Substitutions in a minibinder against a thioesterase domain-containing protein

The starting design was a 65-residue minibinder that laid its first strand alongside a strand of the target, a thioesterase domain-containing protein from the Terrabacteria group. All structures and binding effects described here were predicted by computation, and none was measured.

Target sequence: MEETKLTGAAEDVARKREAQGLNHTLGVKFTKIEPGLVEAVMPITPAILQPFGFVHGGATIALLESVASAGGEFACDLETEQPFGVHVDIRHKKSGKVGSVRGVARLTERVPSTKAGYKLMWDVAAYDDDGDIMSDGVIVVKVVPKDYLAQKEAERGR

Starting binder sequence: NDDDEVRERLFNVRHNGKNYLVSVVTRTRPDGTVTLKFTAATADGPVSPDDFQAVSAEALRRLLA

Folding the sequences together gives this model.
């Protein structure tokens, strides 16, 4: 039961990222993809519990990486640019046992890189069904021109 | 100007049921003069002048807090 319908470019980003890989395995569903704001939900299933019966911190981090990475993709021009995650700094404050986890990424800064491209600073937070913060922190997405990547590939020899 | 210090901060501002991404570019000249440039985007359609003023004011408040 999704509260927000995704359309256009936002829907394309969501469907691609939900269709396979870790996001599919974790059941991640994107509920909002807007300029500088991404939200998704992940169900709490037995497969993501740590041995004491709480949501594994790594699963929460994967959800937060997913919202930040989708935000990076939505924020750049994929014809000429390539986004990828370069830094994760997450603090766990509260865990959960049942229900779902809601991940939110908010863009806070765009910083030129010293060599090429720029970095997008994403404040991220994961919430339980009661609206309490489970985890929060910063994820950095670096965006690099594709021609720069091709140049570095040629310099390495093939 | 190449000697200026430039920093871009971004703020998510909720206004009239929509999220606006407000960009504030701060330019500081070597003599200490500071200028600000505001832009705003939302998921649908153009940003009206009234909405732009409202979300830019909130972004400025957060920048200066």
């Amino acid at each position: 039961m999704e509260e927000t319908k995704l359309t256009g470019a936002a829907e394309d980003v969501a469907r691609k990222r939900e269709a396979q890989g870790l996001n599919h395995t974790l059941g991640v569903k994107f509920t909002k993809i807007e300029p500088g704001l991404v939200e998704a939900v992940m169900p709490i299933t037995p497969a993501i519990l740590q041995p004491f019966g709480f949501v594994h911190g790594g699963a929460t981090i994967a959800l937060l990486e997913s919202v930040a990475s989708a935000g990076g993709e939505f924020a750049c021009d994929l014809e000429t640019e390539q986004p990828f995650g370069v830094h994760v700094d997450i603090r766990h404050k509260k865990s959960g046992k049942v229900g779902s986890v809601r991940g939110v990424a908010r863009l806070t800064e765009r910083v030129p890189s010293t060599k090429a491209g720029y970095k997008l600073m994403w404040d991220v937070a994961a919430y339980d069904d009661d609206g309490d913060i489970m985890s929060d922190g910063v994820i950095v997405v670096k965006v690099v021109p594709k021609d720069y990547l091709a140049q570095k590939e040629a310099e390495r020899g093939r | 100007n190449d000697d200026d210090e430039v920093r871009e901060r971004l703020f998510n501002v909720r206004h009239n049921g929509k999220n606006y991404l407000v960009s504030v570019v701060t330019r500081t000249r070597p003599d200490g003069t500071v200028t600000l440039k505001f832009t705003a985007a939302t998921a649908d359609g153009p940003v009206s002048p009234d909405d732009f003023q409202a979300v830019s004011a909130e972004a400025l408040r957060r920048l200066l807090a």

Binder Leu10 made a backbone hydrogen bond with target Thr108 and lay against the stretch from Leu107 to Arg110. Binder Arg7 and Glu8 formed salt bridges with target Glu109 and Arg110, respectively. Binder Asn12 hydrogen-bonded to the target backbone at Gly36, and binder Arg14 sat near the like-charged target Lys32. The binder's Asn19, Leu21 and Ala43 covered target residues Glu34 to Leu37.

The L10F, N12H and T42N mutant's predicted affinity rose above that of the starting design. Binder Phe10 kept the leucine's contacts, while His12 rested against target Gly36 and Arg106 and hydrogen-bonded to the Leu107 backbone. Binder Glu8 gained a backbone bond to target Arg110, Arg14 no longer sat near target Lys32, and position 42 still only grazed target Pro35. The two rings may have seated the strand more fully, though neither was tested alone. This mutant became the running best.

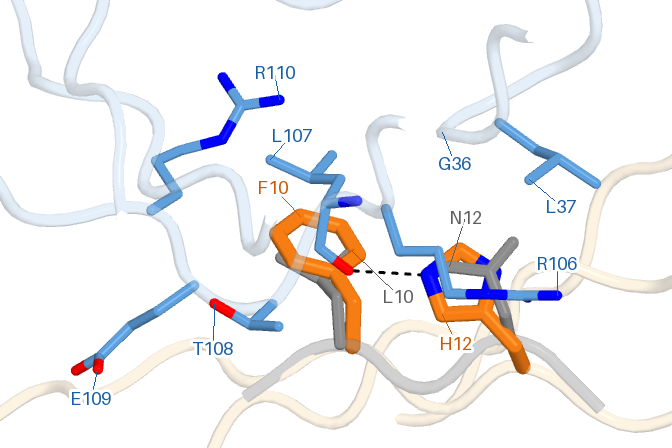
L10F and N12H, with old side chains gray, new ones orange, and target Gly36, Leu37 and Arg106 to Arg110 blue. Only one of the repeated predictions is pictured each time, with dashes for its possible hydrogen bonds; the text counts only contacts that most of the models share.

Once E8D, F10V and N19K were introduced, modelled binding became far weaker. The binder could not be placed reliably, so its new contacts were unknown. The shorter aspartate may have reached target Arg110 less well, and valine offered less surface than phenylalanine to the target strand.

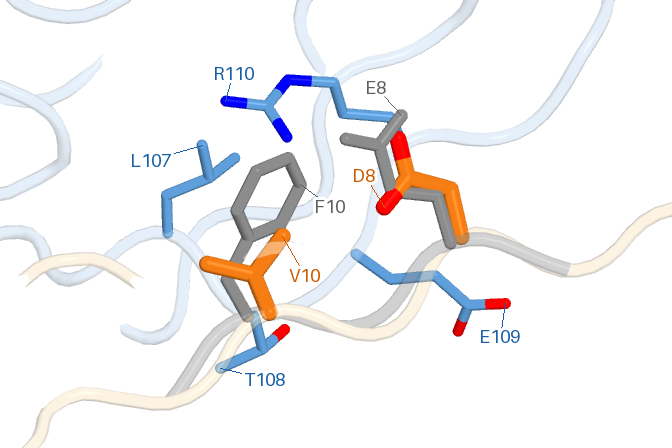
F10V and E8D beside target Leu107 to Arg110.

R29S, T35R, N42T and P46E in the binder were expected to leave affinity about the same. Binder positions 29, 35 and 46 had no lasting target contact before or after, and Thr42 brushed target Pro35 as asparagine had. The substitutions were not kept.

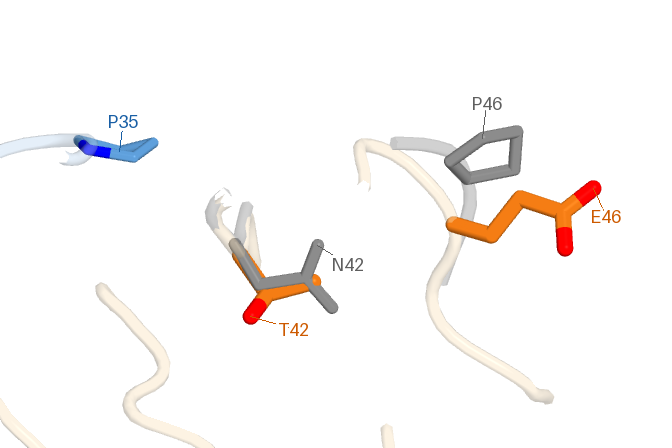
N42T and P46E, shown with target Pro35.

The computed affinity of the R7V, R9Y and F10Y mutant sank far below the running best, and no dependable complex emerged. Valine could not replace the salt bridge from binder Arg7 to target Glu109, and the Tyr10 hydroxyl may have fitted poorly against the target strand.

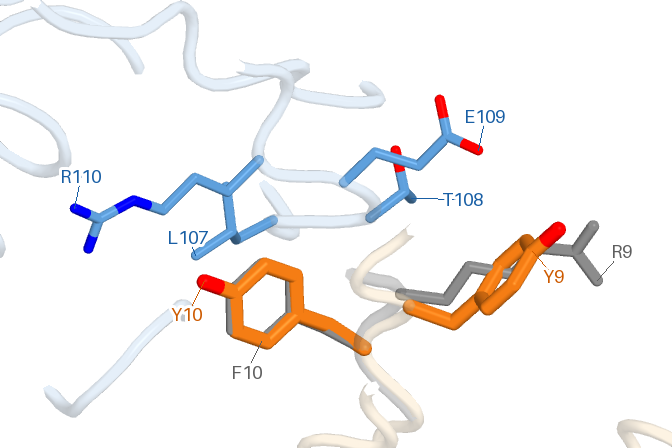
F10Y and R9Y beside target Leu107 to Arg110.

With E8H, R9K, N19R and Q53K introduced, the design was predicted to bind more tightly. Binder Asn19 had only skimmed the target, whereas Arg19 formed a salt bridge with target Glu34 and lay against Lys32 despite their like charges. Binder His8 gave up the salt bridge to target Arg110 but kept the packing and backbone bond, Lys9 settled against target Glu109, and Lys53 made no steady contact. The new contacts plausibly outweighed the lost one, and all four substitutions entered the running best.

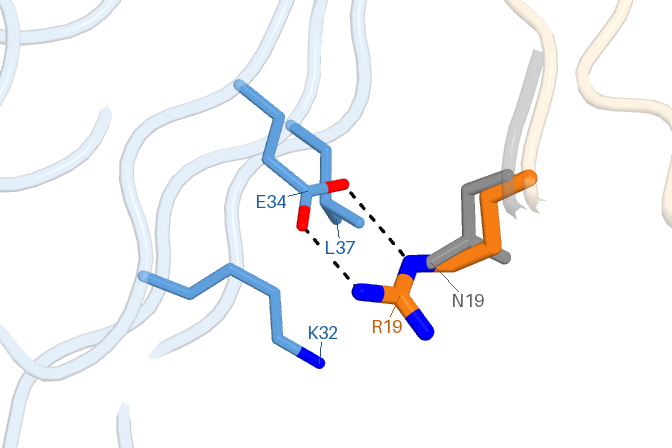
N19R beside target Lys32, Glu34 and Leu37.

H8K and R19N were expected to lower affinity sharply. Binder Lys8 kept the backbone bond to target Arg110 but brought a positive charge close to it, while Asn19 lost the salt bridge to target Glu34. Both changes appeared to worsen the charge match.

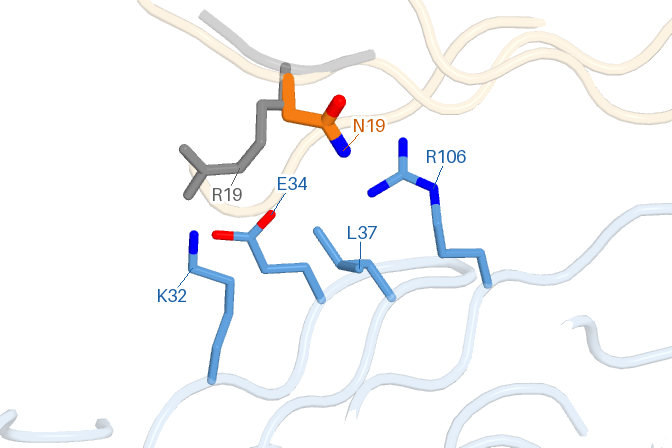
R19N with target Lys32, Glu34, Leu37 and Arg106.

For the H8I and H12Y mutant, predicted affinity fell well below the running best, and the binding position was uncertain. Tyrosine may have been too large to reproduce the hydrogen bond from binder His12 to target Leu107, and isoleucine may have suited target Arg110 less than the polar His8 had.

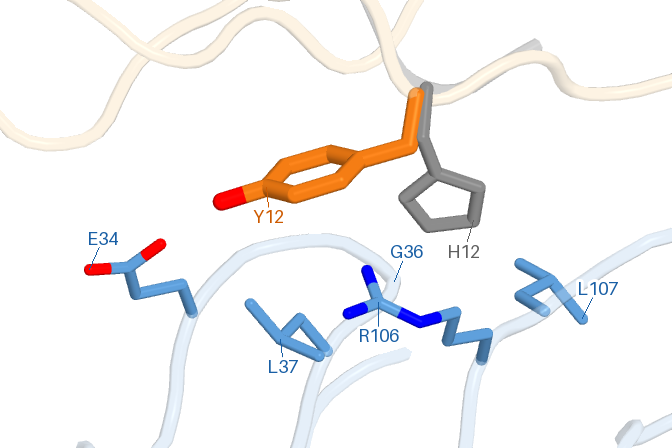
H12Y with target Glu34, Gly36, Leu37, Arg106 and Leu107.

After F10R, R19Q and A41L were introduced, the binder became much weaker in the model, with no reliable placement. Arginine put a positive charge where binder Phe10 had lain against target Arg110, and glutamine could not form a salt bridge with target Glu34. Leucine may also have crowded target Pro35, where binder Ala41 had rested.

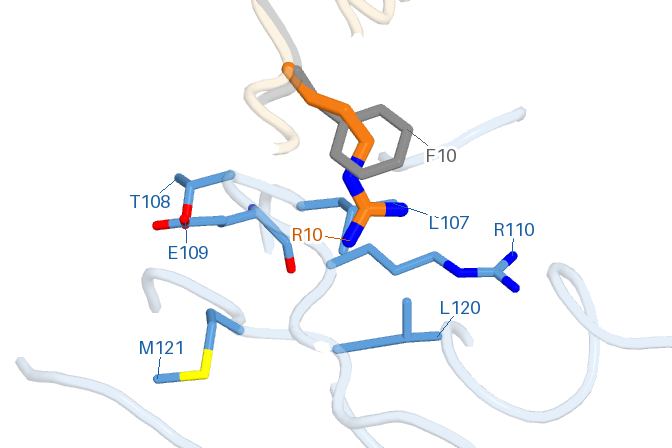
F10R overlaid on the earlier pose, with target Leu107 to Arg110, Leu120 and Met121.

F10L, H12N, R19N and N42T were expected to reduce affinity greatly. These returns to the starting residues left no well-defined complex. Since N42T had been tolerated in another mutant, the likelier causes were the loss of the two rings and of the salt bridge to target Glu34.

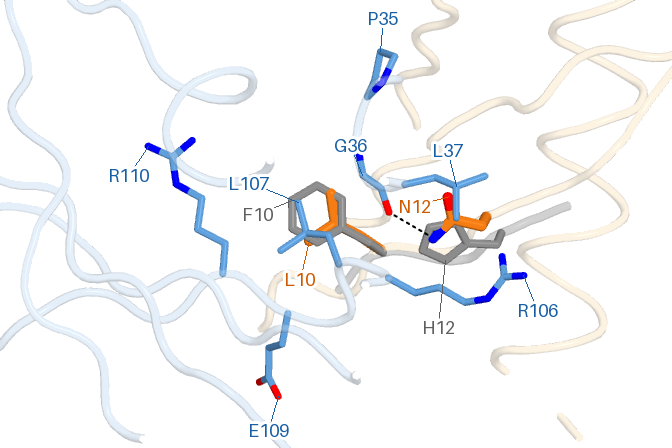
F10L and H12N with target Pro35 to Leu37, Arg106, Leu107, Glu109 and Arg110.

The F10T, H12I, L21M and N42W mutant's modelled affinity dropped far below the running best, and its contacts could not be assigned. Threonine probably covered less of the target strand than binder Phe10, and isoleucine had no side-chain group able to hydrogen-bond to target Leu107.

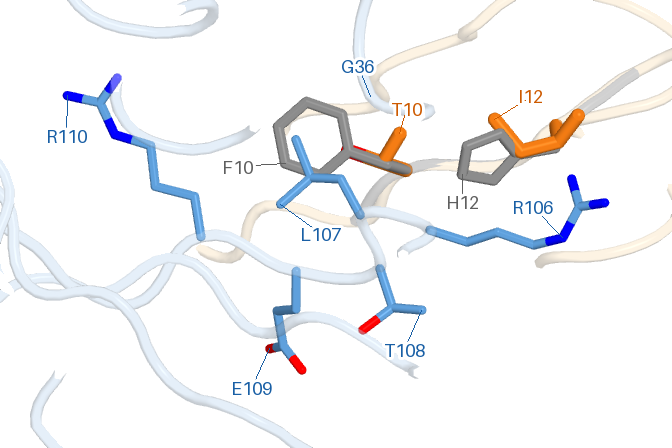
F10T and H12I overlaid on the earlier pose, with target Gly36 and Arg106 to Arg110.

Once F10Y, H12R, L21K and N42S were in place, predicted binding was far weaker and the binder's position unresolved. Binder Arg12 may have been repelled by target Arg106, while Lys21 put a charge where leucine had made nonpolar contact with target Pro35 and Gly36.

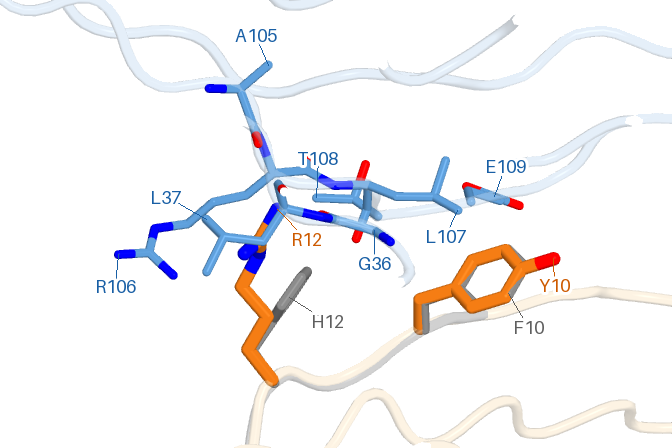
F10Y and H12R overlaid on the earlier pose, with target Gly36, Leu37 and Ala105 to Glu109.

R7Y and R19K in the binder were expected to cause a large loss of affinity. Binder Tyr7 made no steady contact where arginine had paired with target Glu109, and binder Lys9 also lost its packing there. Binder Lys19 preserved the salt bridge to target Glu34, stayed near Lys32 and touched Leu37. This pointed to position 7 as the likelier cause, although it was not isolated.

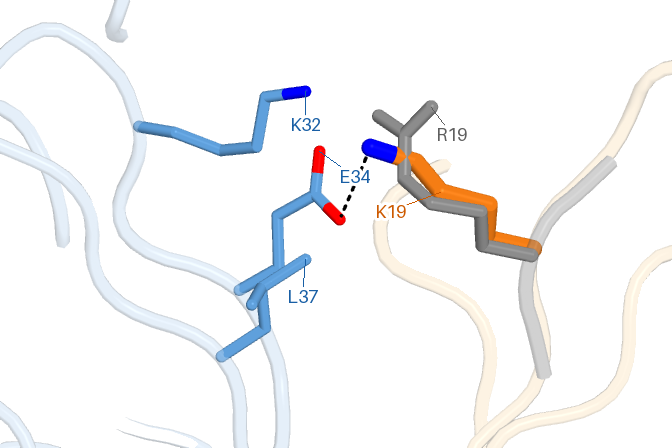
R19K beside target Lys32, Glu34 and Leu37.

The R19W, A41W and A43F mutant's computed affinity lay far below the running best, without a trustworthy arrangement of the two chains. Tryptophan at binder position 19 removed the charge that had paired with target Glu34. The other two rings probably lacked room where alanines had fitted against target Pro35 and Glu34.

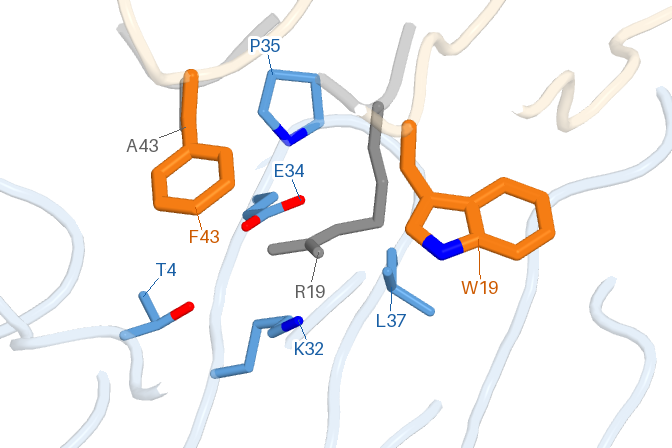
A43F and R19W with target Thr4, Lys32, Glu34, Pro35 and Leu37.

When F10L and R19Q were introduced, the design was predicted to bind much more weakly. Binder Leu10 kept the backbone bond to target Thr108 but no longer reached Arg110, and Gln19 lost the salt bridge to target Glu34, merely grazing Arg106. Binder Leu21 and Ala41 came away from target Gly36 and Pro35, respectively. A new salt bridge from binder Lys9 to target Glu109 apparently did not compensate.

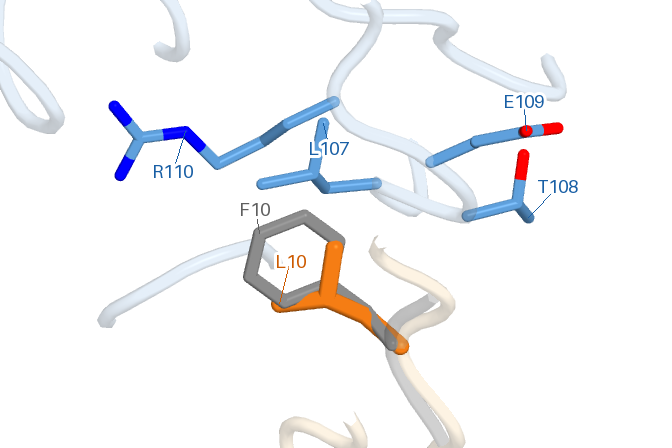
F10L beside target Leu107 to Arg110.

F11Y and T28R were expected to raise affinity for the target. Neither binder position made a steady target contact before or after, so their contacts did not explain the gain. Both were carried into the running best.

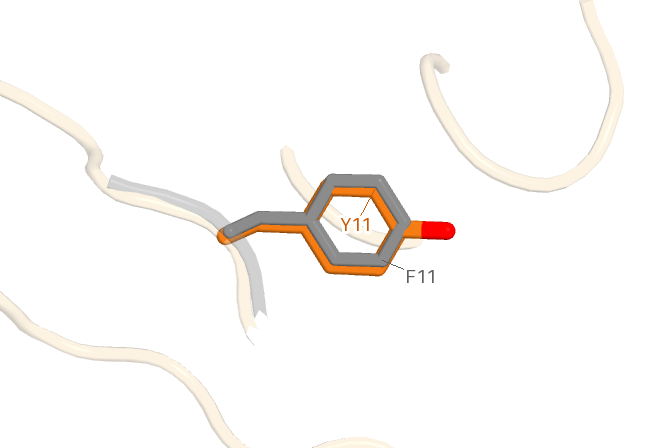
F11Y, with no target residue close enough to be drawn.

The predicted affinity of the F10V, L21V and N42H mutant sank far beneath the running best, and no clear binding mode was found. The short valines probably left gaps where binder Phe10 had met the target strand and Leu21 had met target Pro35 and Gly36.

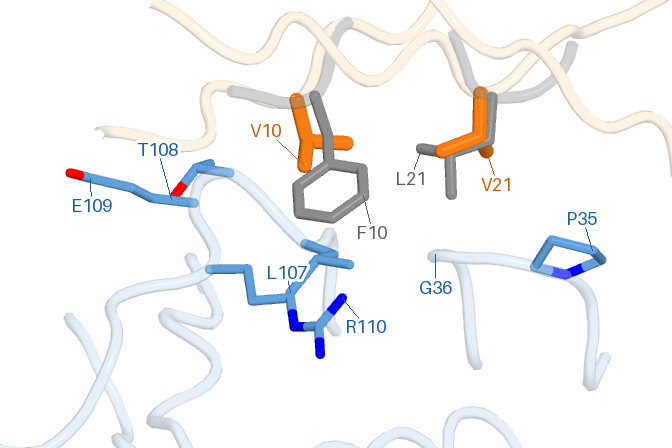
F10V and L21V with target Pro35, Gly36 and Leu107 to Arg110.

Once R7W, F10Y and H12M were introduced, modelled binding became far weaker and the binder could not be positioned with confidence. Tryptophan could not form the salt bridge to target Glu109, nor could methionine readily replace the hydrogen bonds that binder His12 now made to target Arg106 and Leu107. Tyr10 again accompanied a loss, but was never tested alone.

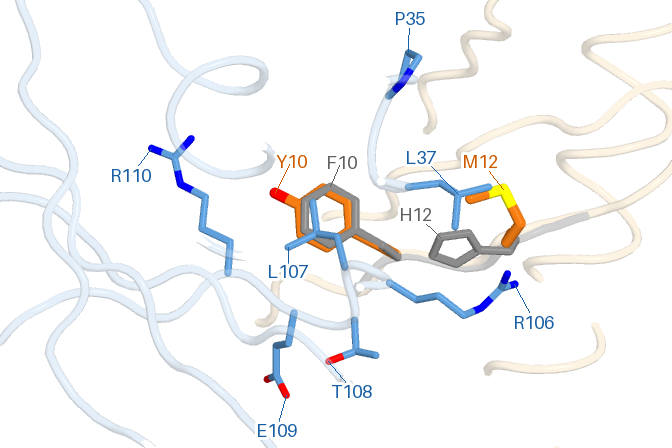
F10Y and H12M overlaid on the earlier pose, with target Pro35, Leu37 and Arg106 to Arg110.

The best design overall carried E8H, R9K, L10F, F11Y, N12H, N19R, T28R, T42N and Q53K. It was predicted to bind far better than the starting design, and its interface was modelled with confidence.

Final binder sequence: NDDDEVRHKFYHVRHNGKRYLVSVVTRRRPDGTVTLKFTAANADGPVSPDDFKAVSAEALRRLLA

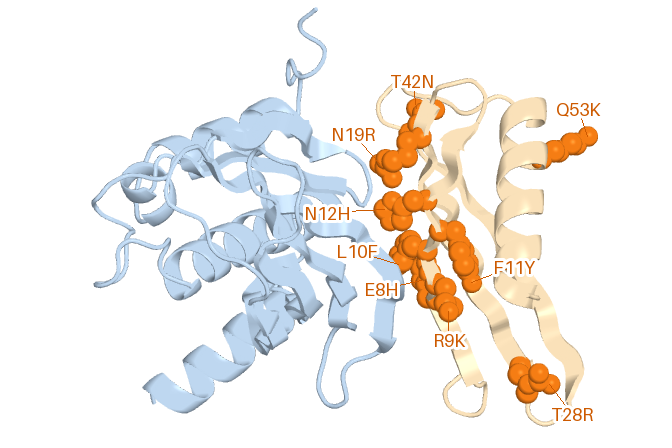
The final complex, with the target pale blue, the binder pale orange and side chains that differ from the start as orange spheres.

Overall, the predictions favored a binder strand paired through the backbones of positions 8 and 10 with target Arg110 and Thr108. Along it, they favored Arg7 for a salt bridge to target Glu109 with Lys9 packed alongside, His8 against target Arg110, the broad nonpolar ring of Phe10 across the target strand, and His12 for hydrogen bonds to target Arg106 and Leu107. On the neighboring patch they favored binder Arg19, which in the final model paired with target Glu34, bonded to the Pro35 backbone and lay against Leu37, together with nonpolar Leu21 and small alanines at binder positions 41 and 43.

The predictions disfavored binders that lost the positive charge at 7 or 19, put lysine at 8, used smaller or more polar side chains at 10, replaced His12 or Leu21, or added bulk at 41 and 43. Because every mutant combined several substitutions, each of these preferences remained an inference.